Q: A loop phenylalanine, flanked by glycine and valine, marks this site on ribosome-binding factor A from Carboxydothermus hydrogenoformans.

The target sequence is: MRVLASHKHERTAQAIKEAVAAIISREVKDPRLGFVSVTKVDLARDLSQAKIYISVYGSEEDKKNSFIALNSAKGFIKGELASRVRLRIMPELYFVEDPSIEYGARIMEILEGLKKEAGENESES

The starting 70-residue minibinder is: SEGEAIRAQYSDFELHIIVYLAFKKAKEAAVRGDERRFEEIVEEYRPYFEEDLLKMMIKFIRKIARRANQ

Structure prediction before any mutation:
Amino acid sequence: MRVLASHKHERTAQAIKEAVAAIISREVKDPRLGFVSVTKVDLARDLSQAKIYISVYGSEEDKKNSFIALNSAKGFIKGELASRVRLRIMPELYFVEDPSIEYGARIMEILEGLKKEAGENESES
Amino acid sequence: SEGEAIRAQYSDFELHIIVYLAFKKAKEAAVRGDERRFEEIVEEYRPYFEEDLLKMMIKFIRKIARRANQ
């Protein structure tokens, strides 16, 4: 059924996202790796490649160093991914900057400055 | 588990923004040596983090603070 195949592709992309996030946080030991999060995985329909979108927290230098670390670890990450996610073929991994968190965070910094005088409006504070 | 329920109330984008705010505040405290404030911030924001991400943030901030004190 065509609907089932579409849902499988989405589940596969999500599985890759979760696995890569865990591998990066727990297994990549490169000291150039800073504080990063995996925000999205764009998986090609033929599984030939996966774009792994990365948000880096910190300076421009931290960003540059983090991408160097991730690209250096690509072979290791692919090996670990193969043991965690069943894939018909192993896609080529491309680490891509996700600027959307940084842009949104700048807006929230402005709002945070305004809110500290009026109290916090977080649902759980 | 309680953190999972809290995080379910937010979009991924919103959670990443909250993580950014936590990072900025915790980094500032750690760099100035204010360990008490650092711990307060970490505990305040803990429900918004997946465990792996929180550990990664703390590790990175400690590295930054060490560099700042050399």

How do they meet?

A: All structures and binding changes here are computed predictions, not measurements. That phenylalanine, target F35, touches binder V19 and F23 on helix 2, and L53, M56, M57 and F60 on helix 4. Helix 2 also lies against the target helix carrying I101 and A105.

Q: What do H16A and I17V do on helix 2?

A: The modelled interaction gets weaker, so the start remains the current lead. Alanine loses histidine's hydrogen bond to target S37 and its packing against T39, while the shorter valine no longer reaches target I101. Either loss could matter.

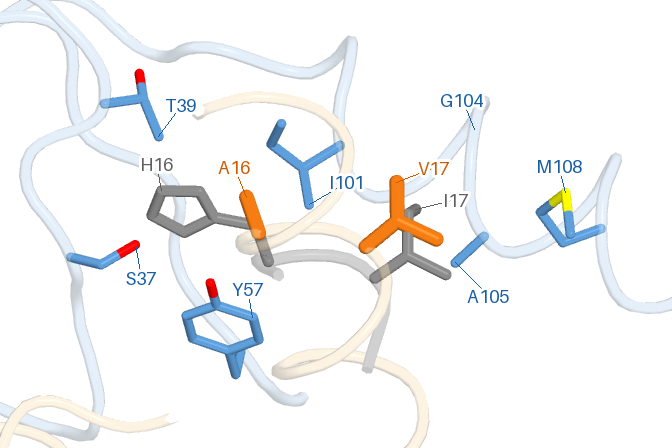
H16A and I17V near target S37, T39 and I101, with old side chains gray, new ones orange and target residues blue. Dashes in these pictures mark polar contacts in a single prediction; a bond that most other predictions lack is treated as absent in the text.

Q: What about D12E on helix 2 with K63R on helix 4?

A: This design is predicted to bind more tightly and becomes the current lead. Glutamate preserves the salt bridge to target K17. Arginine keeps lysine's hydrogen bond to the target backbone at P31 and adds one at L33. Its branched head may suit that loop, though neither replacement is tested alone.

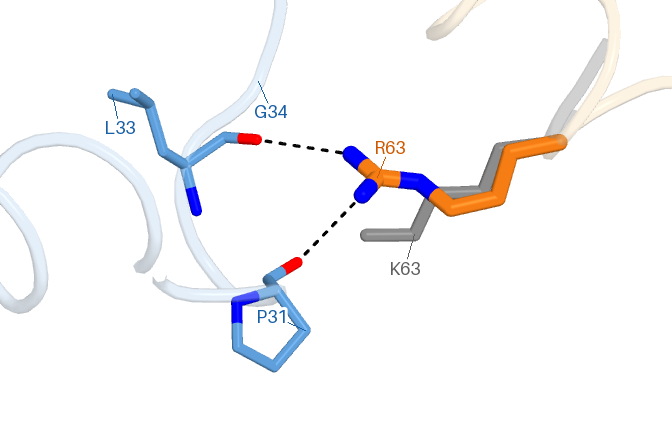
K63R beside target P31, L33 and G34.

Q: How do I17Y, F60A and R63N fare?

A: They are predicted to be very damaging and are dropped. Tyrosine trades target I101 and G104 for contacts farther along that helix, including a hydrogen bond to E112. Alanine loses target D62, and asparagine gives up the backbone hydrogen bonds. The salt bridge from binder E12 also disappears.

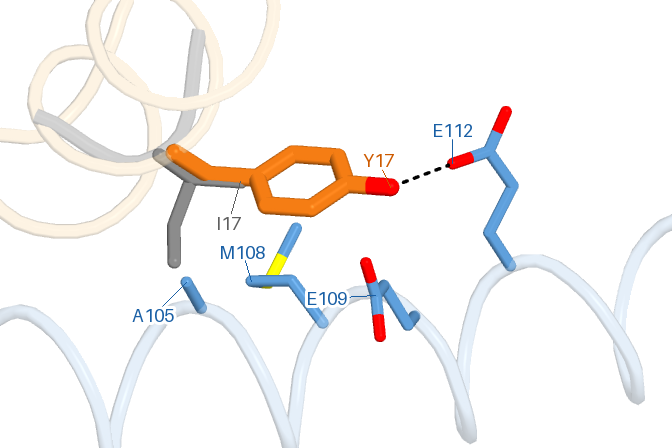
I17Y near target A105, M108, E109 and E112, with the old binder overlaid on the new pose.

Q: And F13L on helix 2 with D52H on helix 4?

A: Predicted binding is much weaker, so the current lead stays. Leucine only grazes target S100 and I101, where phenylalanine rests, and binder I17 loses I101 too. Histidine still touches target R26, but without aspartate's salt bridge. Poorer nonpolar packing is a plausible cause, although the replacements are not separated.

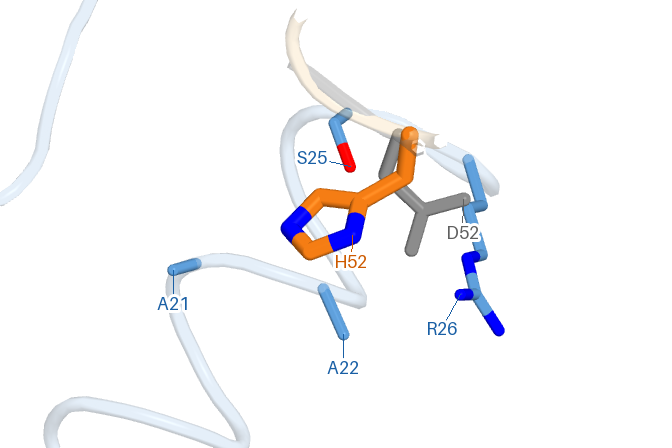
D52H beside target S25 and R26.

Q: What happens with Y20F, M57V and R63E?

A: The modelled interaction gets far weaker, and none is kept. No reliable arrangement of the complex emerges, so the new contacts are unknown. In the current lead, Y20 lies against target Y57, I101, E102 and A105, binder M57 meets target F35, and binder R63 donates hydrogen bonds that glutamate's side chain cannot supply.

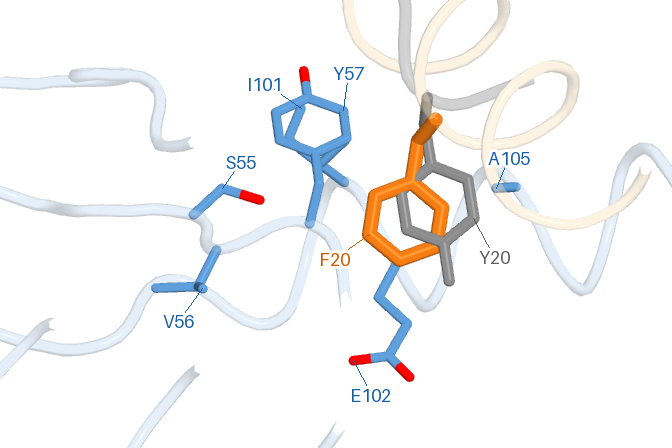
Y20F with target Y57, I101, E102 and A105.

Q: Suppose helix 2 takes F13A and V19L?

A: That design is predicted to bind much more weakly and is set aside. Leucine retains valine's contacts with target F35 and Y57, but alanine leaves target S100 and scarcely reaches I101. As with F13L, binder I17 also loses I101, suggesting that the ring at 13 supports the surrounding packing.

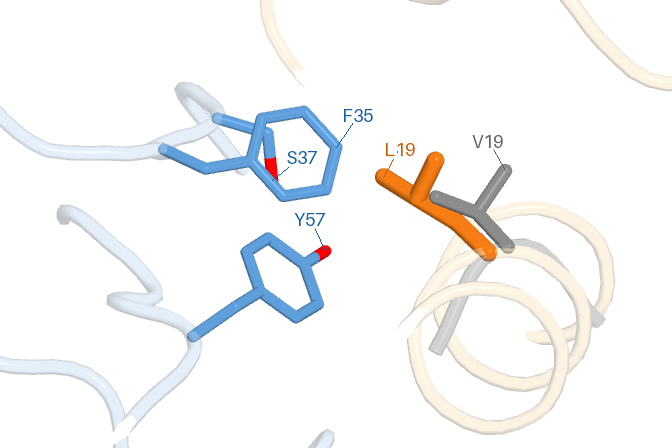
V19L near target F35, S37 and Y57.

Q: What comes of F23Y, D52H and R63K?

A: Together they are predicted to be advantageous, and this becomes the current lead. Tyrosine keeps target F35 and Y57 but leaves G58. Histidine exchanges the salt bridge to target R26 for a hydrogen bond, and lysine bonds only to target P31. Meanwhile binder F60 gains target Y57 and G58, and binder R67 pairs with target D62, which may outweigh the losses. D52H appearing here also points toward F13L as the earlier problem.

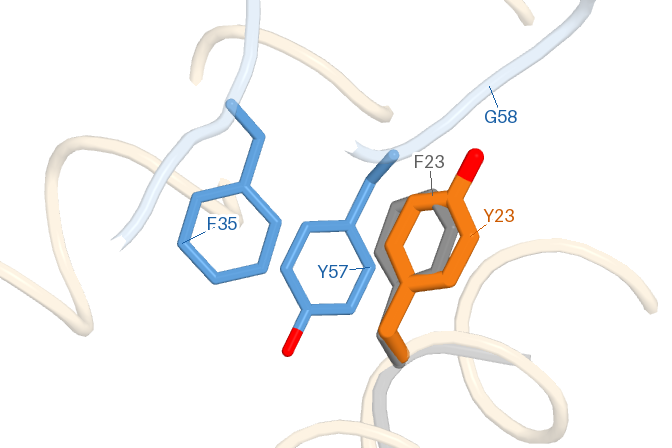
F23Y beside target F35, Y57 and G58.

Q: How about Y20N, F60W and K63L?

A: The modelled interaction becomes much weaker, leaving the current lead in place. Asparagine retains target Y57 but loses the helix that tyrosine reaches. Tryptophan gains target L33 while leaving Y57, G58 and D62, and leucine cannot hydrogen-bond to target P31. The whole binder shifts, making the cause hard to assign.

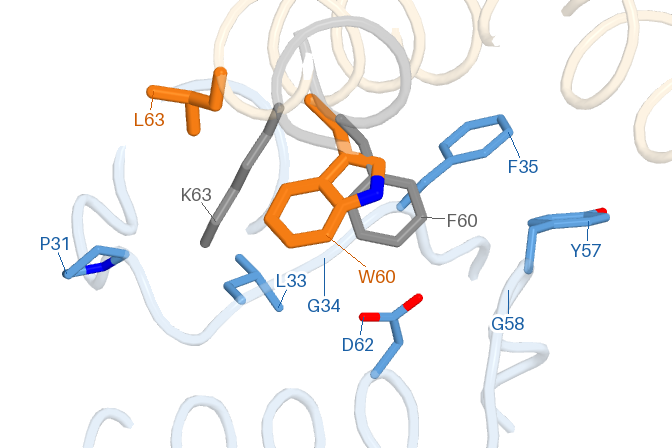
F60W and K63L with target P31, L33, F35, Y57 and D62.

Q: What do H16D and M56E do?

A: This pair is predicted to be highly damaging and is discarded. Aspartate keeps target I101 but loses T39. Methionine nestles against target S25, L33 and F35, whereas glutamate merely brushes S25. A charge probably sits poorly on this largely nonpolar patch.

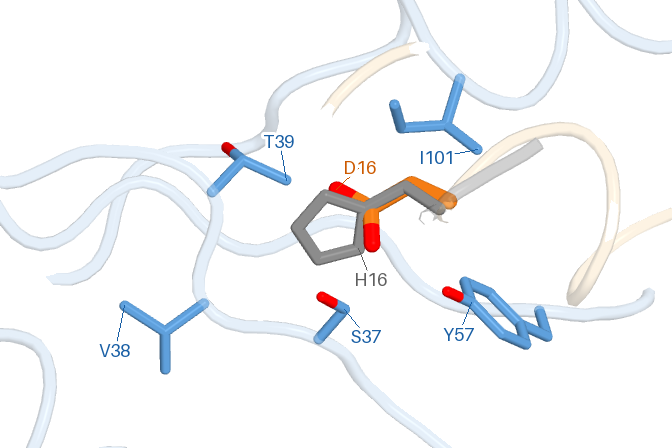
H16D near target S37, T39 and I101.

Q: And H52D, L53Q and F60G, all on helix 4?

A: The design is predicted to bind far more weakly, so nothing carries forward. Aspartate restores the salt bridge to target R26, and glutamine still meets target F35. Glycine, lacking a side chain, loses all of phenylalanine's contacts, and binder R67 parts from target D62. The missing ring is the likeliest explanation.

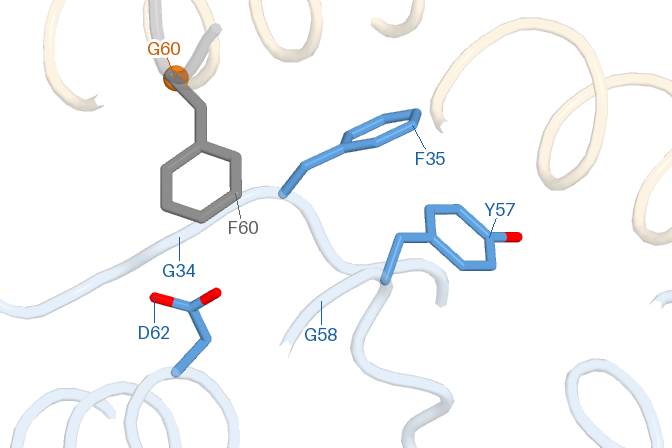
F60G with target G34, F35, Y57, G58 and D62.

Q: What is the effect of E12D with L53A?

A: They are predicted to be tolerated, with binding about unchanged, and the current lead is retained. Either acid pairs with target K17. Alanine only skims target F35, where leucine packs, while binder H52 gains target S25. The bulk of leucine therefore seems dispensable here.

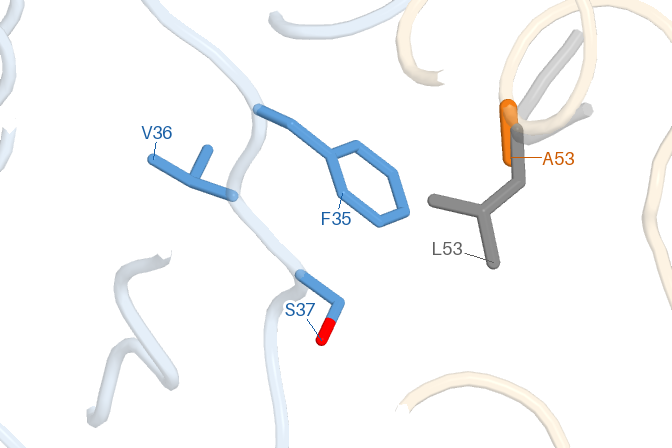
L53A near target F35, V36 and S37.

Q: Where do E12K and V19T take things?

A: Toward a much weaker modelled interaction, so both are dropped. Lysine replaces the salt bridge with a positive charge beside target K17, where repulsion is likely. Threonine keeps target F35 and adds Y57, but binder I17, Y20 and F60 each lose some packing.

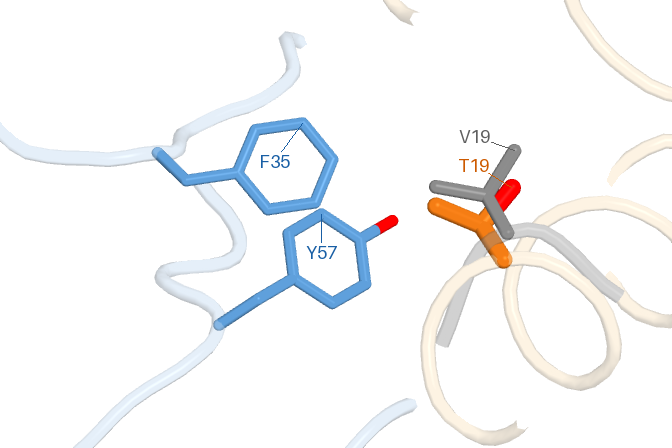
V19T beside target F35 and Y57.

Q: What does K27E do alone on helix 2?

A: The modelled interaction gets stronger, and E27 joins the current lead. Neither lysine nor glutamate touches the target consistently. Binder F13 gains target M108, while binder K24 loses its salt bridge to target E109. These contacts do not clearly explain the gain.

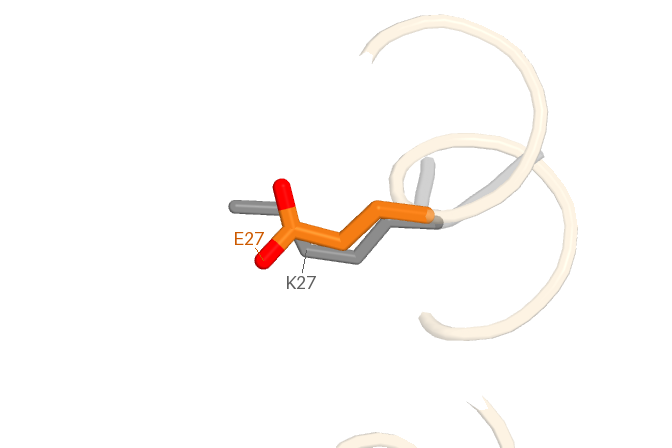
K27E, with no target residue close enough to be drawn.

Q: How does helix 4 take M56E, M57Y and F60Q?

A: The combination is predicted to be severely damaging and is not kept. The binder cannot be placed with confidence, so no new contacts can be described. All the original side chains touch target F35, and making them charged or more polar plausibly disrupts that hydrophobic cluster.

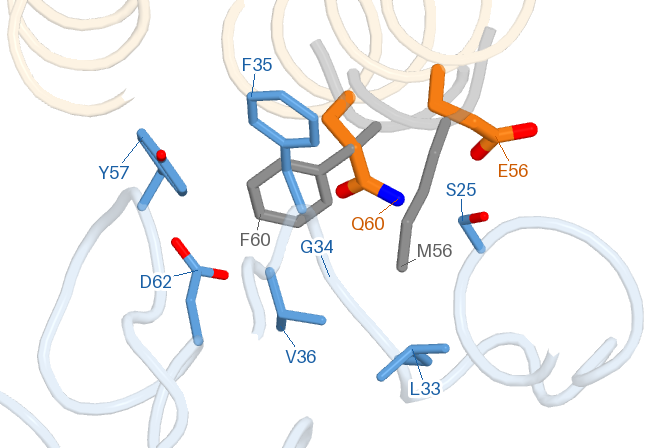
M56E and F60Q with target S25, L33, F35 and Y57.

Q: And F60H by itself?

A: It is predicted to bind much more weakly, so F60 stays. Histidine holds target G34 and F35 but loses Y57, G58 and D62, and binder R67 loses its salt bridge. This isolates position 60, where a smaller, more polar ring apparently cannot stand in for phenylalanine.

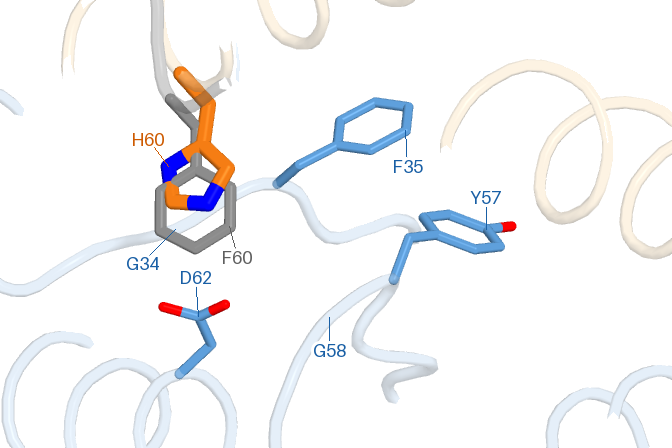
F60H near target G34, F35, Y57, G58 and D62.

Q: What about E12A, F49M and R67K?

A: Modelled binding gets far weaker, and the current lead stands. Alanine removes the salt bridge to target K17, and lysine fails to maintain arginine's bridge to target D62. In a binder loop, methionine loses phenylalanine's faint touch on target F35, and binder E50 separates from target R26. The lost charge pairs may jointly account for this.

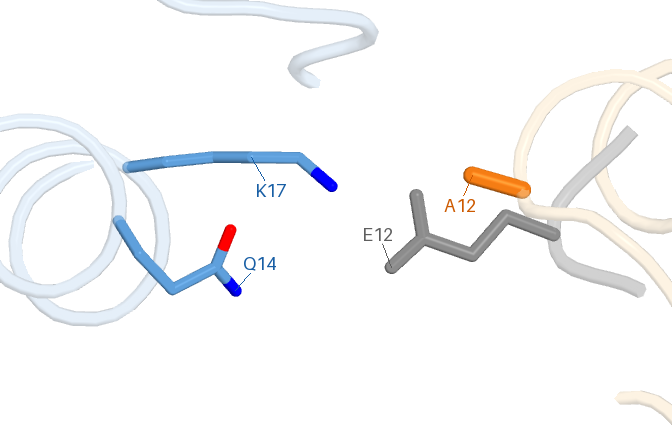
E12A beside target Q14 and K17.

Q: Which design comes out best overall?

A: The one carrying D12E, F23Y, K27E and D52H, with position 63 back at lysine. It is predicted to bind much more tightly than the start, with a confidently modelled interface.

Its sequence is: SEGEAIRAQYSEFELHIIVYLAYKKAEEAAVRGDERRFEEIVEEYRPYFEEHLLKMMIKFIRKIARRANQ

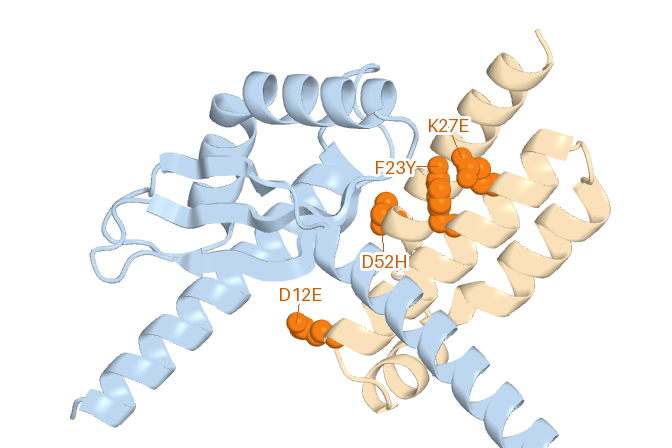
The final complex, with the target pale blue, the binder pale orange and side chains that differ from the start as orange spheres.

Q: What does this target want from a binder?

A: The predictions favor nonpolar packing around target F35, from phenylalanine at binder position 60 and methionines at 56 and 57, with V19 and an aromatic at 23 alongside. Position 53 can be small. Against the target's I101 helix, they favor binder F13, H16, I17 and Y20. Around these patches, they favor an acid at 12 facing target K17, arginine at 67 facing target D62, a polar partner at 52 for target R26, and lysine or arginine at 63 for the loop backbone. Glutamate is preferred to lysine at 27, for unclear reasons.

Only positions 27 and 60 are changed alone, so the other preferences are less certain. The predictions argue against shrinking F13, putting a positive charge at 12 or an acid at 56, and above all replacing F60.